Tuning an antibody against a Nocardia DUF6959 protein

The starting design is an antibody Fv that lies across a largely helical face of its target, a DUF6959 family protein from Nocardia. All structures and binding outcomes described here come from computation, not measurement.

Target sequence: MKFDAEIIGTEGDYSLVAWEGRRFPGLLVQGDSLSILLDTLEESISELREGNVDDGMFALEAALAAVRSMIGSYERLMAYSGHPLPYAPRGNG

Starting design: VH: EVQLQESGPGLAKPSQTLSLTCSVTGSSITKRIWNWIRKFPGNKLEYMGYIDYDGDTYYNPSLKSQISITRDTSKNHYYLQLNSVTTEDTATYYCARMHKLPGFIDVWGTGTTVTVSS VL: DIVLTQSPASLPVSLGQRATISCRASKSLNSAIFNALHWYQQKPGQPPKPLIYLASILASGVPARFSGSGSGTDFTLNIHPVEEEDAATYYCQHAIELPITFGGGTKLEIK

This is the structural model for those sequences.
């Protein structure tokens, strides 16, 4: 089965995509990007389990920064295209 | 503490093969990504390539027919081989550790200068 | 390859003043997974030292007078107040794709 999808906008390597059956657009993320993110999180856990706190925390911070960048791109693209967010905005931390 | 130290000849002649060793202490080379980077006279940096935690390599296309990066995990060393050098390969050579995400180089070796001349 | 253009190439600054160094990329560096712009400091006779990663996060041991900002194609390193030990060459580096490339460097000089 095929269905149509619309690229609403692109920022860097990220595209905002809409298709039938979804109320809100999604962010298109490449599979190799997801694989690297997984490797980084597994590295963080492994280092922490070995007692290497500094290396574990570095990997965790890197993974968190990657996810924050994805969310940042999503929110900018949603705002530019006039879409309301499907979640409550986060407070400034 | 993670430390990287380059070693090799200070001088090479054109057309020879340049061989450098990076000795790594404080970290296993079966983790992270292990790079070679060089700095030319005039202070330009050039990324040469890596060998990663699984032994897979990447070579800058500008060097692909000349460069080989290998490792010896039992010695915790990795190596650069650069074939058919010219005077344009005169540079300070660095080994360096990189985290795959975010591609940040957190430890550099001290550097070894190689002069290629007749 | 992505070209990183640093400006200025040479930056004389008085002690206590602000130094501002620019790095401009030929392609947007907005990729979270290889994100994306890092800074290094190199003093004469020394290897490069990690300074800032992910555009704005200080590496371990880097004093708070250093800061980084920017996104997309335009990035800035600021040093305020400039101290004598800050005399060095500063390089930006991207990590969005292979090959990794570096900017041409900015030499900070204390006048």
């Amino acid at each position: 089965m095929k269905f149509d999808a619309e690229i609403i906008g692109t920022e860097g390597d990220y595209s905002l995509v809409a298709w039938e059956g979804r109320r809100f657009p999604g962010l298109l993320v490449q599979g190799d990007s997801l694989s690297i993110l997984l490797d980084t999180l597994e590295e963080s856990i492994s280092e922490l389990r070995e007692g290497n706190v500094d290396d574990g925390m570095f990997a965790l911070e890197a993974a968190l920064a990657a996810v924050r960048s994805m969310i940042g791109s999503y929110e900018r693209l949603m705002a530019y295209s006039g879409h309301p967010l499907p979640y409550a905005p986060r407070g400034n931390g | 503490e993670v430390q990287l130290q380059e070693s090799g000849p200070g001088l090479a002649k054109p057309s020879q093969t340049l061989s450098l060793t990076c000795s790594v202490t404080g970290s296993s080379i079966t983790k992270r990504i292990w790079n070679w980077i060089r700095k030319f006279p005039g202070n330009k940096l050039e990324y040469m390539g890596y060998i990663d935690y699984d032994g897979d390599t990447y070579y800058n296309p500008s060097l692909k027919s000349q460069i080989s990066i290998t490792r010896d995990t039992s010695k915790n060393h990795y190596y650069l081989q650069l074939n058919s050098v010219t005077t344009e390969d005169t540079a300070t050579y660095y080994c360096a550790r990189m985290h795959k995400l975010p591609g940040f180089i957190d430890v550099w070796g001290t550097g070894t200068t190689v002069t290629v001349s007749s | 390859d992505i070209v990183l253009t640093q400006s200025p190439a040479s930056l004389p600054v008085s002690l206590g003043q602000r130094a501002t160094i620019s790095c401009r990329a030929s392609k947007s560096l907005n990729s979270a997974i290889f994100n994306a712009l890092h800074w290094y400091q190199q003093k004469p006779g020394q290897p490069p030292k990690p300074l800032i990663y992910l555009a704005s996060i200080l590496a371990s041991g880097v004093p708070a007078r250093f800061s980084g900002s920017g996104s997309g194609t335009d990035f800035t390193l600021n040093i305020h107040p400039v101290e004598e030990e800050d005399a060095a060459t500063y390089y930006c580096q991207h990590a969005i794709e292979l090959p990794i490339t570096f900017g041409g460097g900015t030499k900070l000089e204390i006048k």

The prefixes H: and L: mark the antibody's heavy and light chains, and target residues have no prefix. Numbering runs sequentially along each chain and follows no antibody scheme.

In CDR-H3, H:His99, H:Pro102 and H:Phe104 gather around Phe58, joined by the framework residue L:Tyr53, while H:Leu101 rests on Ile36 and Thr40. CDR-H1 offers positive charges to an acidic patch. CDR-L1 sets L:Ile33 against a mostly nonpolar surface, and the backbone of L:Ala32 hydrogen-bonds to Tyr14. Each mutant is built on the best design so far, called the parent.

L:Ile33 touches Ser33, Ile36, Leu37, Ala66 and Met70, whereas H:Lys100 and L:Ile96 have no lasting target contact. What does H:Lys100Thr/L:Ile33Tyr/L:Ile96Asn do? The mutant is expected to be a weaker binder and is dropped. It has no reliably modelled position on the target, so crowding by the larger tyrosine is only a guess.

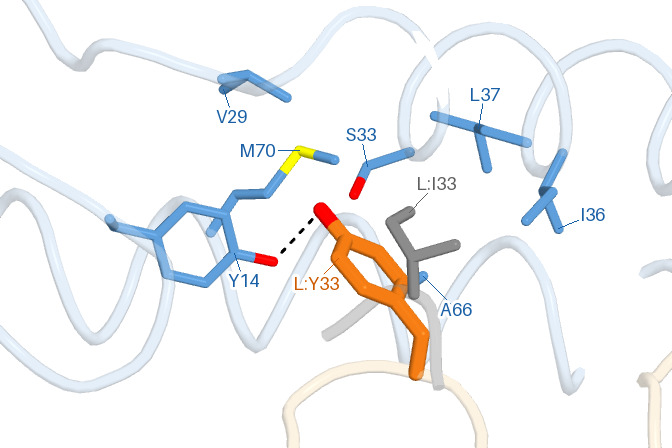
L:Ile33Tyr near Ser33, Ile36, Leu37, Ala66 and Met70, with the old side chain gray, the new one orange and target residues blue. Throughout, dashed lines are the polar contacts of just the one model drawn; the text goes by what most predictions agree on, which may be fewer bonds.

What about H:Lys31His/H:His99Leu/H:Phe104Tyr, where the lysine forms a salt bridge with Glu50 and the other two lean on Phe58? Computed binding goes down, and the parent stays. No dependable pose emerges. Losing the charge or disturbing the packing around Phe58 could each be responsible.

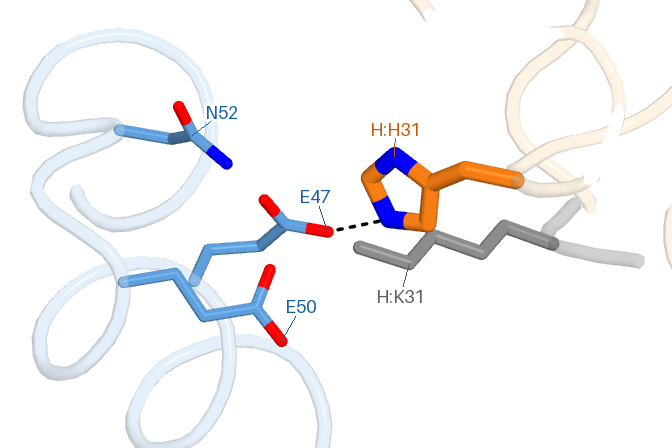
H:Lys31His beside Glu47, Glu50 and Asn52.

H:Arg32 pairs with Glu43, Glu47 and Asp55, while H:Tyr53 and L:Ser31 lack regular partners. How does H:Arg32Pro/H:Tyr53Ile/L:Ser31Arg fare? It underperforms in silico and is set aside, its placement uncertain. Proline cannot form salt bridges and restricts the backbone, which may distort CDR-H1, though the other replacements could matter too.

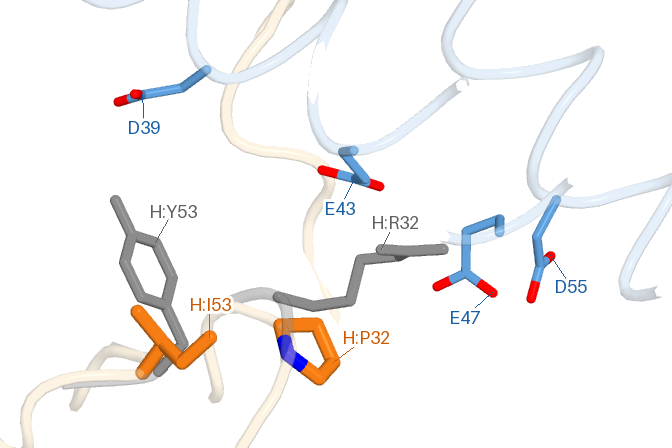
H:Arg32Pro/H:Tyr53Ile laid onto the parent's pose, with Asp39, Glu43, Glu47 and Asp55.

What follows from H:Leu101Phe/H:Pro102Asp/L:Ile33Asn, which replaces the leucine on Ile36 and Thr40, the proline on Phe58 and the isoleucine on the Leu37 patch? The combination is predicted to diminish binding and is not kept. Its contacts cannot be assigned with confidence, but aspartate and asparagine are costly to strip of water and plausibly suit these nonpolar surfaces poorly.

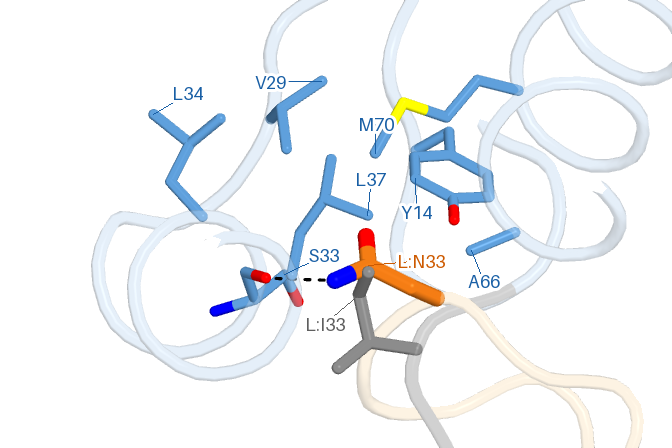
L:Ile33Asn among Tyr14, Ser33, Leu37, Ala66 and Met70.

L:Asn30 only grazes Gly12 and Asp13, and neither H:Ile29 nor L:Ser31 holds a contact. Does H:Ile29Val/L:Asn30Lys/L:Ser31Tyr move the prediction? Computed binding is essentially unchanged, so the parent remains. The lysine forms a salt bridge with Asp13, the tyrosine meets Ile36, and the valine stays out of the interface. Other contacts appear as well, but L:Ala32 loses its bond to Tyr14 and L:Ile33 leaves Met70, so gains and losses may cancel.

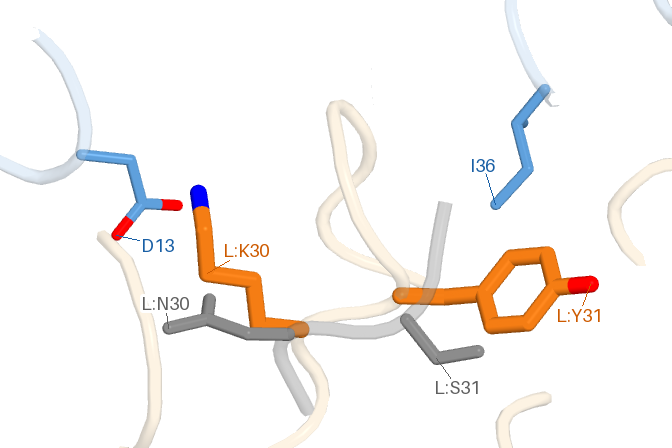
L:Asn30Lys/L:Ser31Tyr with Asp13 and Ile36, the parent laid onto the mutant's pose.

What happens with H:Arg32His/L:Ser31Gly, which exchanges the arginine bridging Glu43, Glu47 and Asp55 and the same unengaged serine? This mutant is expected to be a much stronger binder and becomes the parent. The histidine hydrogen-bonds to Glu43, and the glycine backbone bonds to the backbone of Asp13. Nearby, L:Asn30 reaches Glu11, and L:Ile33 gains a backbone hydrogen bond to Tyr14 while leaving Ile36. Glycine's flexibility may let CDR-L1 settle against this edge of the target, although neither replacement is tested alone.

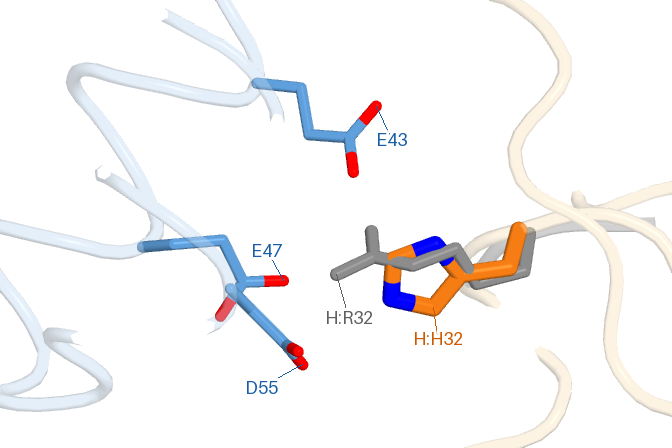
H:Arg32His facing Glu43, Glu47 and Asp55.

H:Leu101 now lies against Ile36, Thr40 and Ala62, and L:Asn30 against Glu11. Where does H:Leu101Met/L:Asn30Lys lead? Computed binding goes down sharply, and the parent is retained. The mutant finds no trustworthy pose, so there are no contacts to explain the drop.

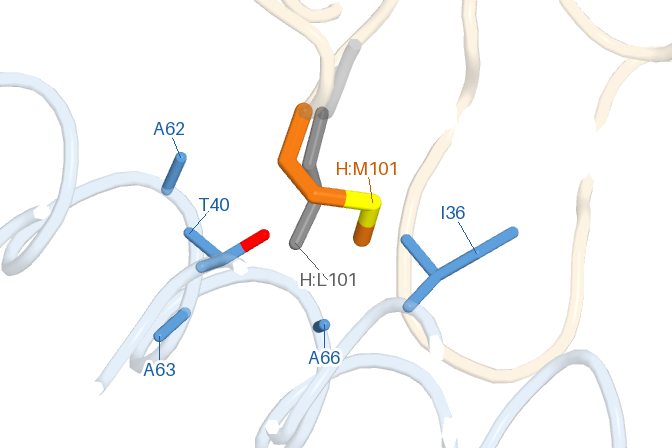
H:Leu101Met laid onto the parent's pose, near Ile36, Thr40 and Ala62.

How does H:Pro102Ala/L:Asn30Arg/L:Gly31Tyr compare, given that the old residues meet Phe58, Glu11 and the Asp13 backbone, respectively? It underperforms in silico and is discarded. In a shifted pose, the arginine pairs with Asp13 and the tyrosine rests on Ile36, but the alanine has no stable partner, and H:Lys100 and H:Leu101 come off Ile36. The new side-chain contacts may not repay the lost backbone bond and CDR-H3 packing.

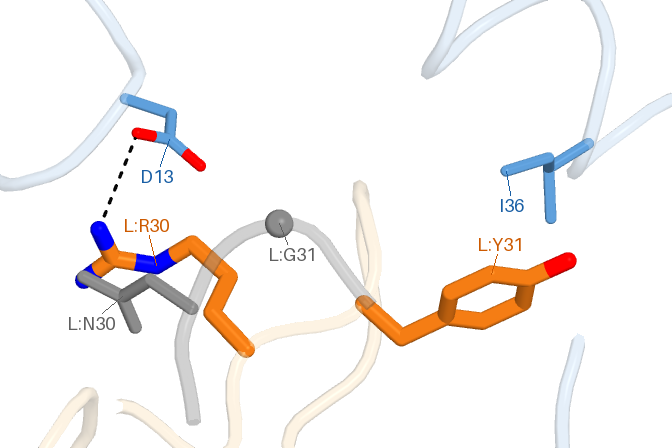
L:Asn30Arg/L:Gly31Tyr with Asp13 and Ile36, the parent laid onto the mutant's pose.

H:Leu101 covers Ile36, Thr40 and Ala62, H:Pro102 touches Phe58, and H:Asp106 sits near Asp55, which is also negative. What comes of H:Leu101Met/H:Pro102Phe/H:Asp106Phe? These replacements are predicted to boost binding, and all are carried forward. The antibody repositions, with H:Met101 along Asp39, Thr40 and Glu43, H:Phe102 on Phe58, Ala59 and Ala62, and H:Phe106 against Asp54, Asp55 and Phe58. H:His99 gains a bond to the Asp55 backbone and H:His32 meets Asn52, though H:Lys31 gives up its salt bridges. Relief of charge repulsion and broader aromatic packing probably contribute, since small alanines leave room for a ring to approach the helix.

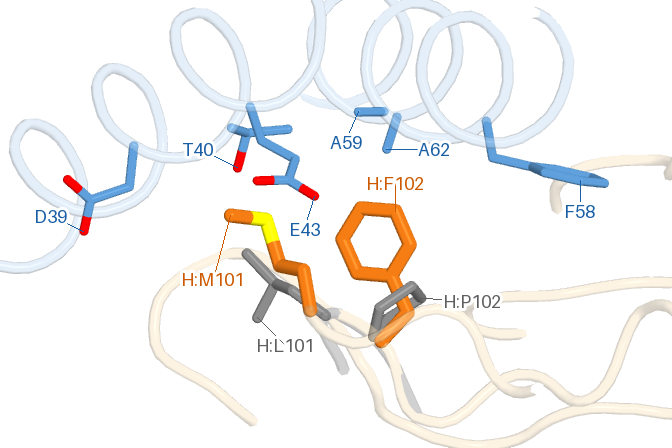
H:Leu101Met/H:Pro102Phe with Asp39, Thr40, Glu43, Phe58, Ala59 and Ala62, the earlier parent laid onto the mutant's pose.

In this parent, H:Phe104 contacts Phe58, L:Phe34 spans Ile36, Thr40, Ala62 and Ala66, and L:Leu54 brushes Ala62. What is the effect of H:Phe104Val/L:Phe34Met/L:Leu54Ile? The mutant is expected to be a far weaker binder and goes no further. The pose moves, with the valine still on Phe58 and the isoleucine on Ala62 and Ala65, but the methionine makes no consistent contact. A flexible chain may be a poor substitute for a flat ring that bridges the helices.

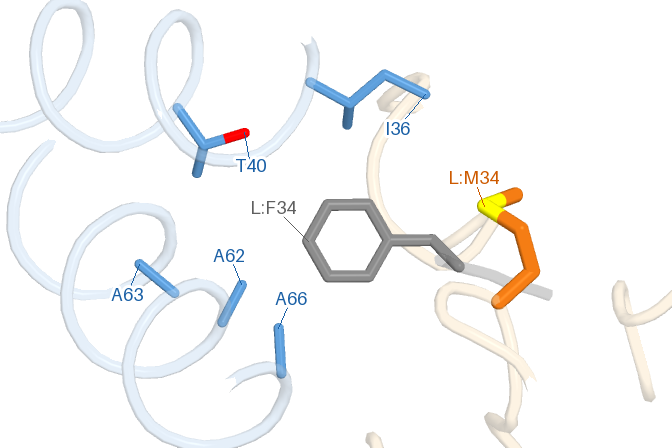
L:Phe34Met near Ile36, Thr40, Ala62 and Ala66.

And H:Phe102Tyr/H:Phe106Leu, which alters the ring on Phe58, Ala59 and Ala62 and the ring on Asp54, Asp55 and Phe58? It underperforms heavily in silico, leaving the parent in place. The tyrosine hydrogen-bonds to Thr40 but no longer covers Ala59, and the leucine keeps only Phe58. H:Lys31 regains Glu50, while H:His99 loses its hold on Asp55. Accommodating the hydroxyl or shrinking the side chain at H:106 may pull the loop off its seat.

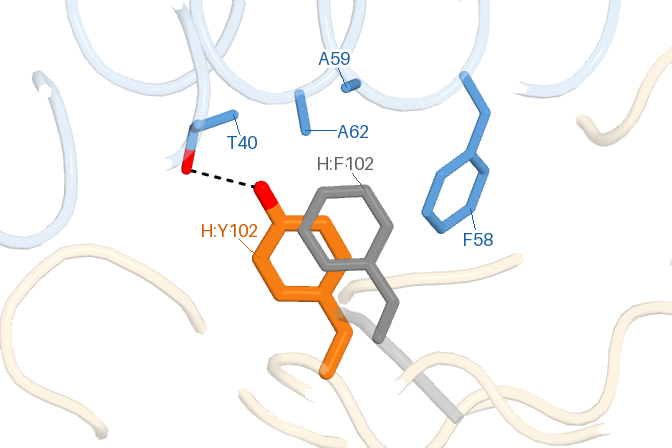
H:Phe102Tyr beside Thr40, Phe58, Ala59 and Ala62.

H:Arg97 forms a salt bridge with Asp55, H:Phe102 lies over Phe58 and the neighboring alanines, and L:Phe34 stretches from Ile36 to Ala66. Which way does H:Arg97Asn/H:Phe102Val/L:Phe34Val go? Computed binding goes down, so the parent stands. The pose changes and the asparagine has no persistent contact. H:Val102 keeps Phe58 and Ala62 but misses Ala59, and L:Val34 reaches only Ala65 and Ala66. The valines seem too short to cover the same surface, and the missing charge pair may add to the cost.

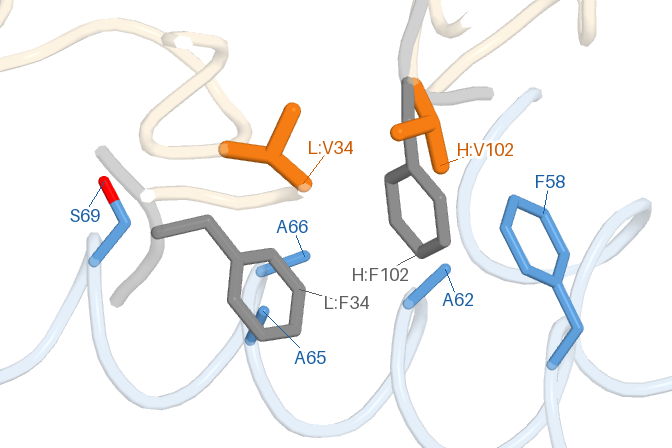
H:Phe102Val/L:Phe34Val with Phe58, Ala62, Ala65 and Ala66, the parent laid onto the mutant's pose.

H:Lys31 skims Glu50 and Asn52, L:Ile33 rests on Ser33, Ile36 and Leu37, and L:Phe34 links the Ile36 and Ala62 helices. How does H:Lys31Asn/L:Ile33Tyr/L:Phe34Ile turn out? It is predicted to diminish binding greatly and is dropped. The asparagine hardly reaches Glu50, the tyrosine covers Ile36, Leu37 and Ala66, and the isoleucine sits on Ala65 and Ala66. One reading is that a ring at L:33 cannot stand in for the ring at L:34.

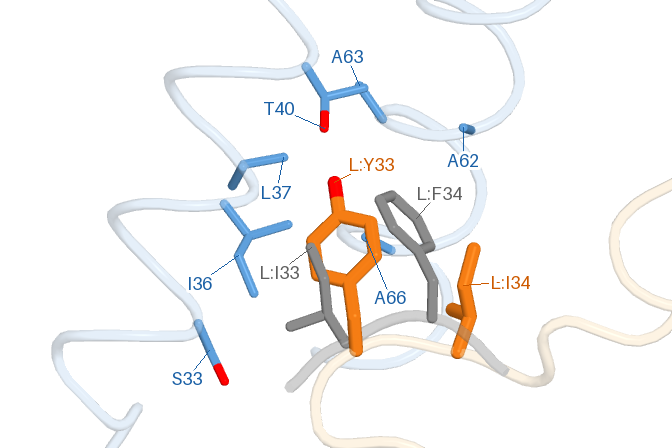
L:Ile33Tyr/L:Phe34Ile among Ser33, Ile36, Leu37, Thr40, Ala62 and Ala66.

What of H:Met101Ala/H:Phe102Leu/L:Phe34Tyr, replacing the methionine along Asp39, Thr40 and Glu43, the ring on Phe58 and the ring between Ile36 and Ala66? Computed binding falls steeply, and the parent is kept. With no credible pose, the cause remains open. The smaller CDR-H3 side chains may leave gaps, or the tyrosine hydroxyl may fit badly between the helices.

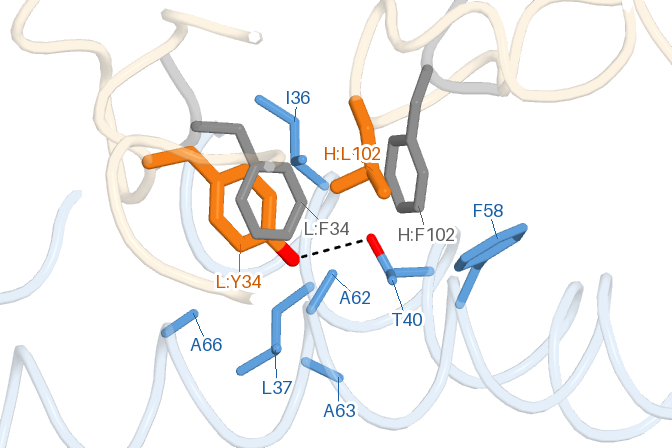
H:Phe102Leu/L:Phe34Tyr near Ile36, Thr40, Phe58, Ala62 and Ala66.

Neither L:Asn30 nor L:Ile96 regularly touches the target in the current parent. What does L:Asn30Lys/L:Ile96Leu bring? It outperforms the parent in silico and takes its place. The lysine forms a salt bridge with Asp13, while the leucine remains unengaged. L:Ala32 also picks up Ile36, and L:Ile57 leaves Glu61. The salt bridge is a plausible cause, though an indirect effect of the leucine cannot be excluded. The same lysine appears in earlier mutants that bring no gain, so its value may depend on its surroundings.

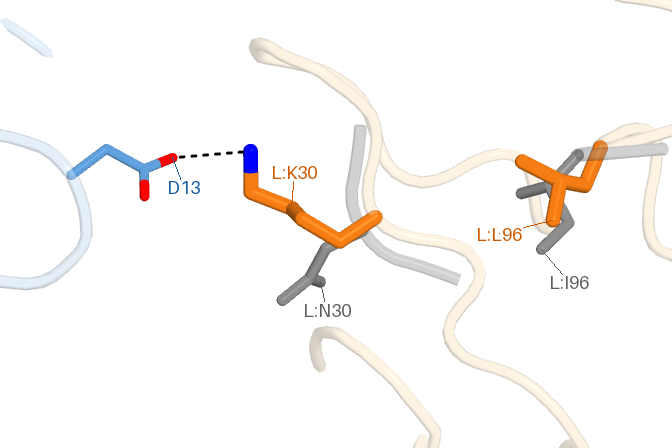
L:Asn30Lys/L:Ile96Leu shown with Asp13.

H:Lys31 now hydrogen-bonds to Asn52, and H:Phe104 still leans on Phe58. How does H:Lys31Asn/H:Phe104Leu fare? A much weaker binder is expected, and the mutant is set aside. The asparagine only grazes Glu50, while the leucine stays on Phe58. H:His32 trades Asn52 for Glu47, and H:Phe102 moves from Ala59 and Ala62 toward Thr40. The replaced residues may help position their neighbors, but their separate roles are unresolved.

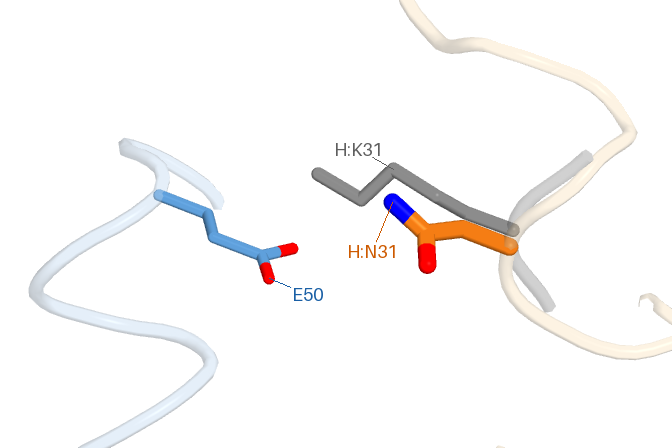
H:Lys31Asn near Glu50, the parent laid onto the mutant's pose.

The best design overall carries H:Arg32His/H:Leu101Met/H:Pro102Phe/H:Asp106Phe and L:Asn30Lys/L:Ser31Gly/L:Ile96Leu. It is expected to be a much stronger binder than the starting design, and its interface is modelled with confidence.

Final design: VH: EVQLQESGPGLAKPSQTLSLTCSVTGSSITKHIWNWIRKFPGNKLEYMGYIDYDGDTYYNPSLKSQISITRDTSKNHYYLQLNSVTTEDTATYYCARMHKMFGFIFVWGTGTTVTVSS VL: DIVLTQSPASLPVSLGQRATISCRASKSLKGAIFNALHWYQQKPGQPPKPLIYLASILASGVPARFSGSGSGTDFTLNIHPVEEEDAATYYCQHALELPITFGGGTKLEIK

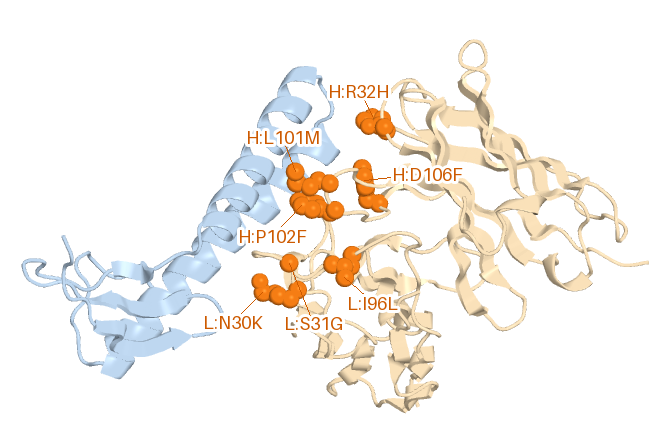
The whole final complex, with the target pale blue, the antibody pale orange and side chains that differ from the start as orange spheres.

The predictions favor an aromatic core against this target's helices. H:Phe102, H:Phe104, H:Phe106, H:His99 and L:Tyr53 surround Phe58, and L:Phe34 reaches from Ile36 and Thr40 across to Ala62 and Ala66. Nonaromatic, hydrophobic side chains extend that surface, with L:Ile33 on Ile36 and Leu37 and H:Met101 along Thr40.

Around the acidic rim, the favored design places positive charges where they have partners: H:Arg97 at Asp55, H:Lys100 at Glu47 and L:Lys30 at Asp13. It also keeps polar H:Lys31 and H:His32 by Asn52 and a glycine at L:31.

The predictions argue against an acidic side chain beside Asp55, polar replacements on the nonpolar patches, and smaller or hydroxyl-bearing substitutes for the core phenylalanines. Because every mutant combines replacements, these are patterns and not isolated effects. They suggest that a new salt bridge or hydrogen bond is most useful when the aromatic packing stays intact.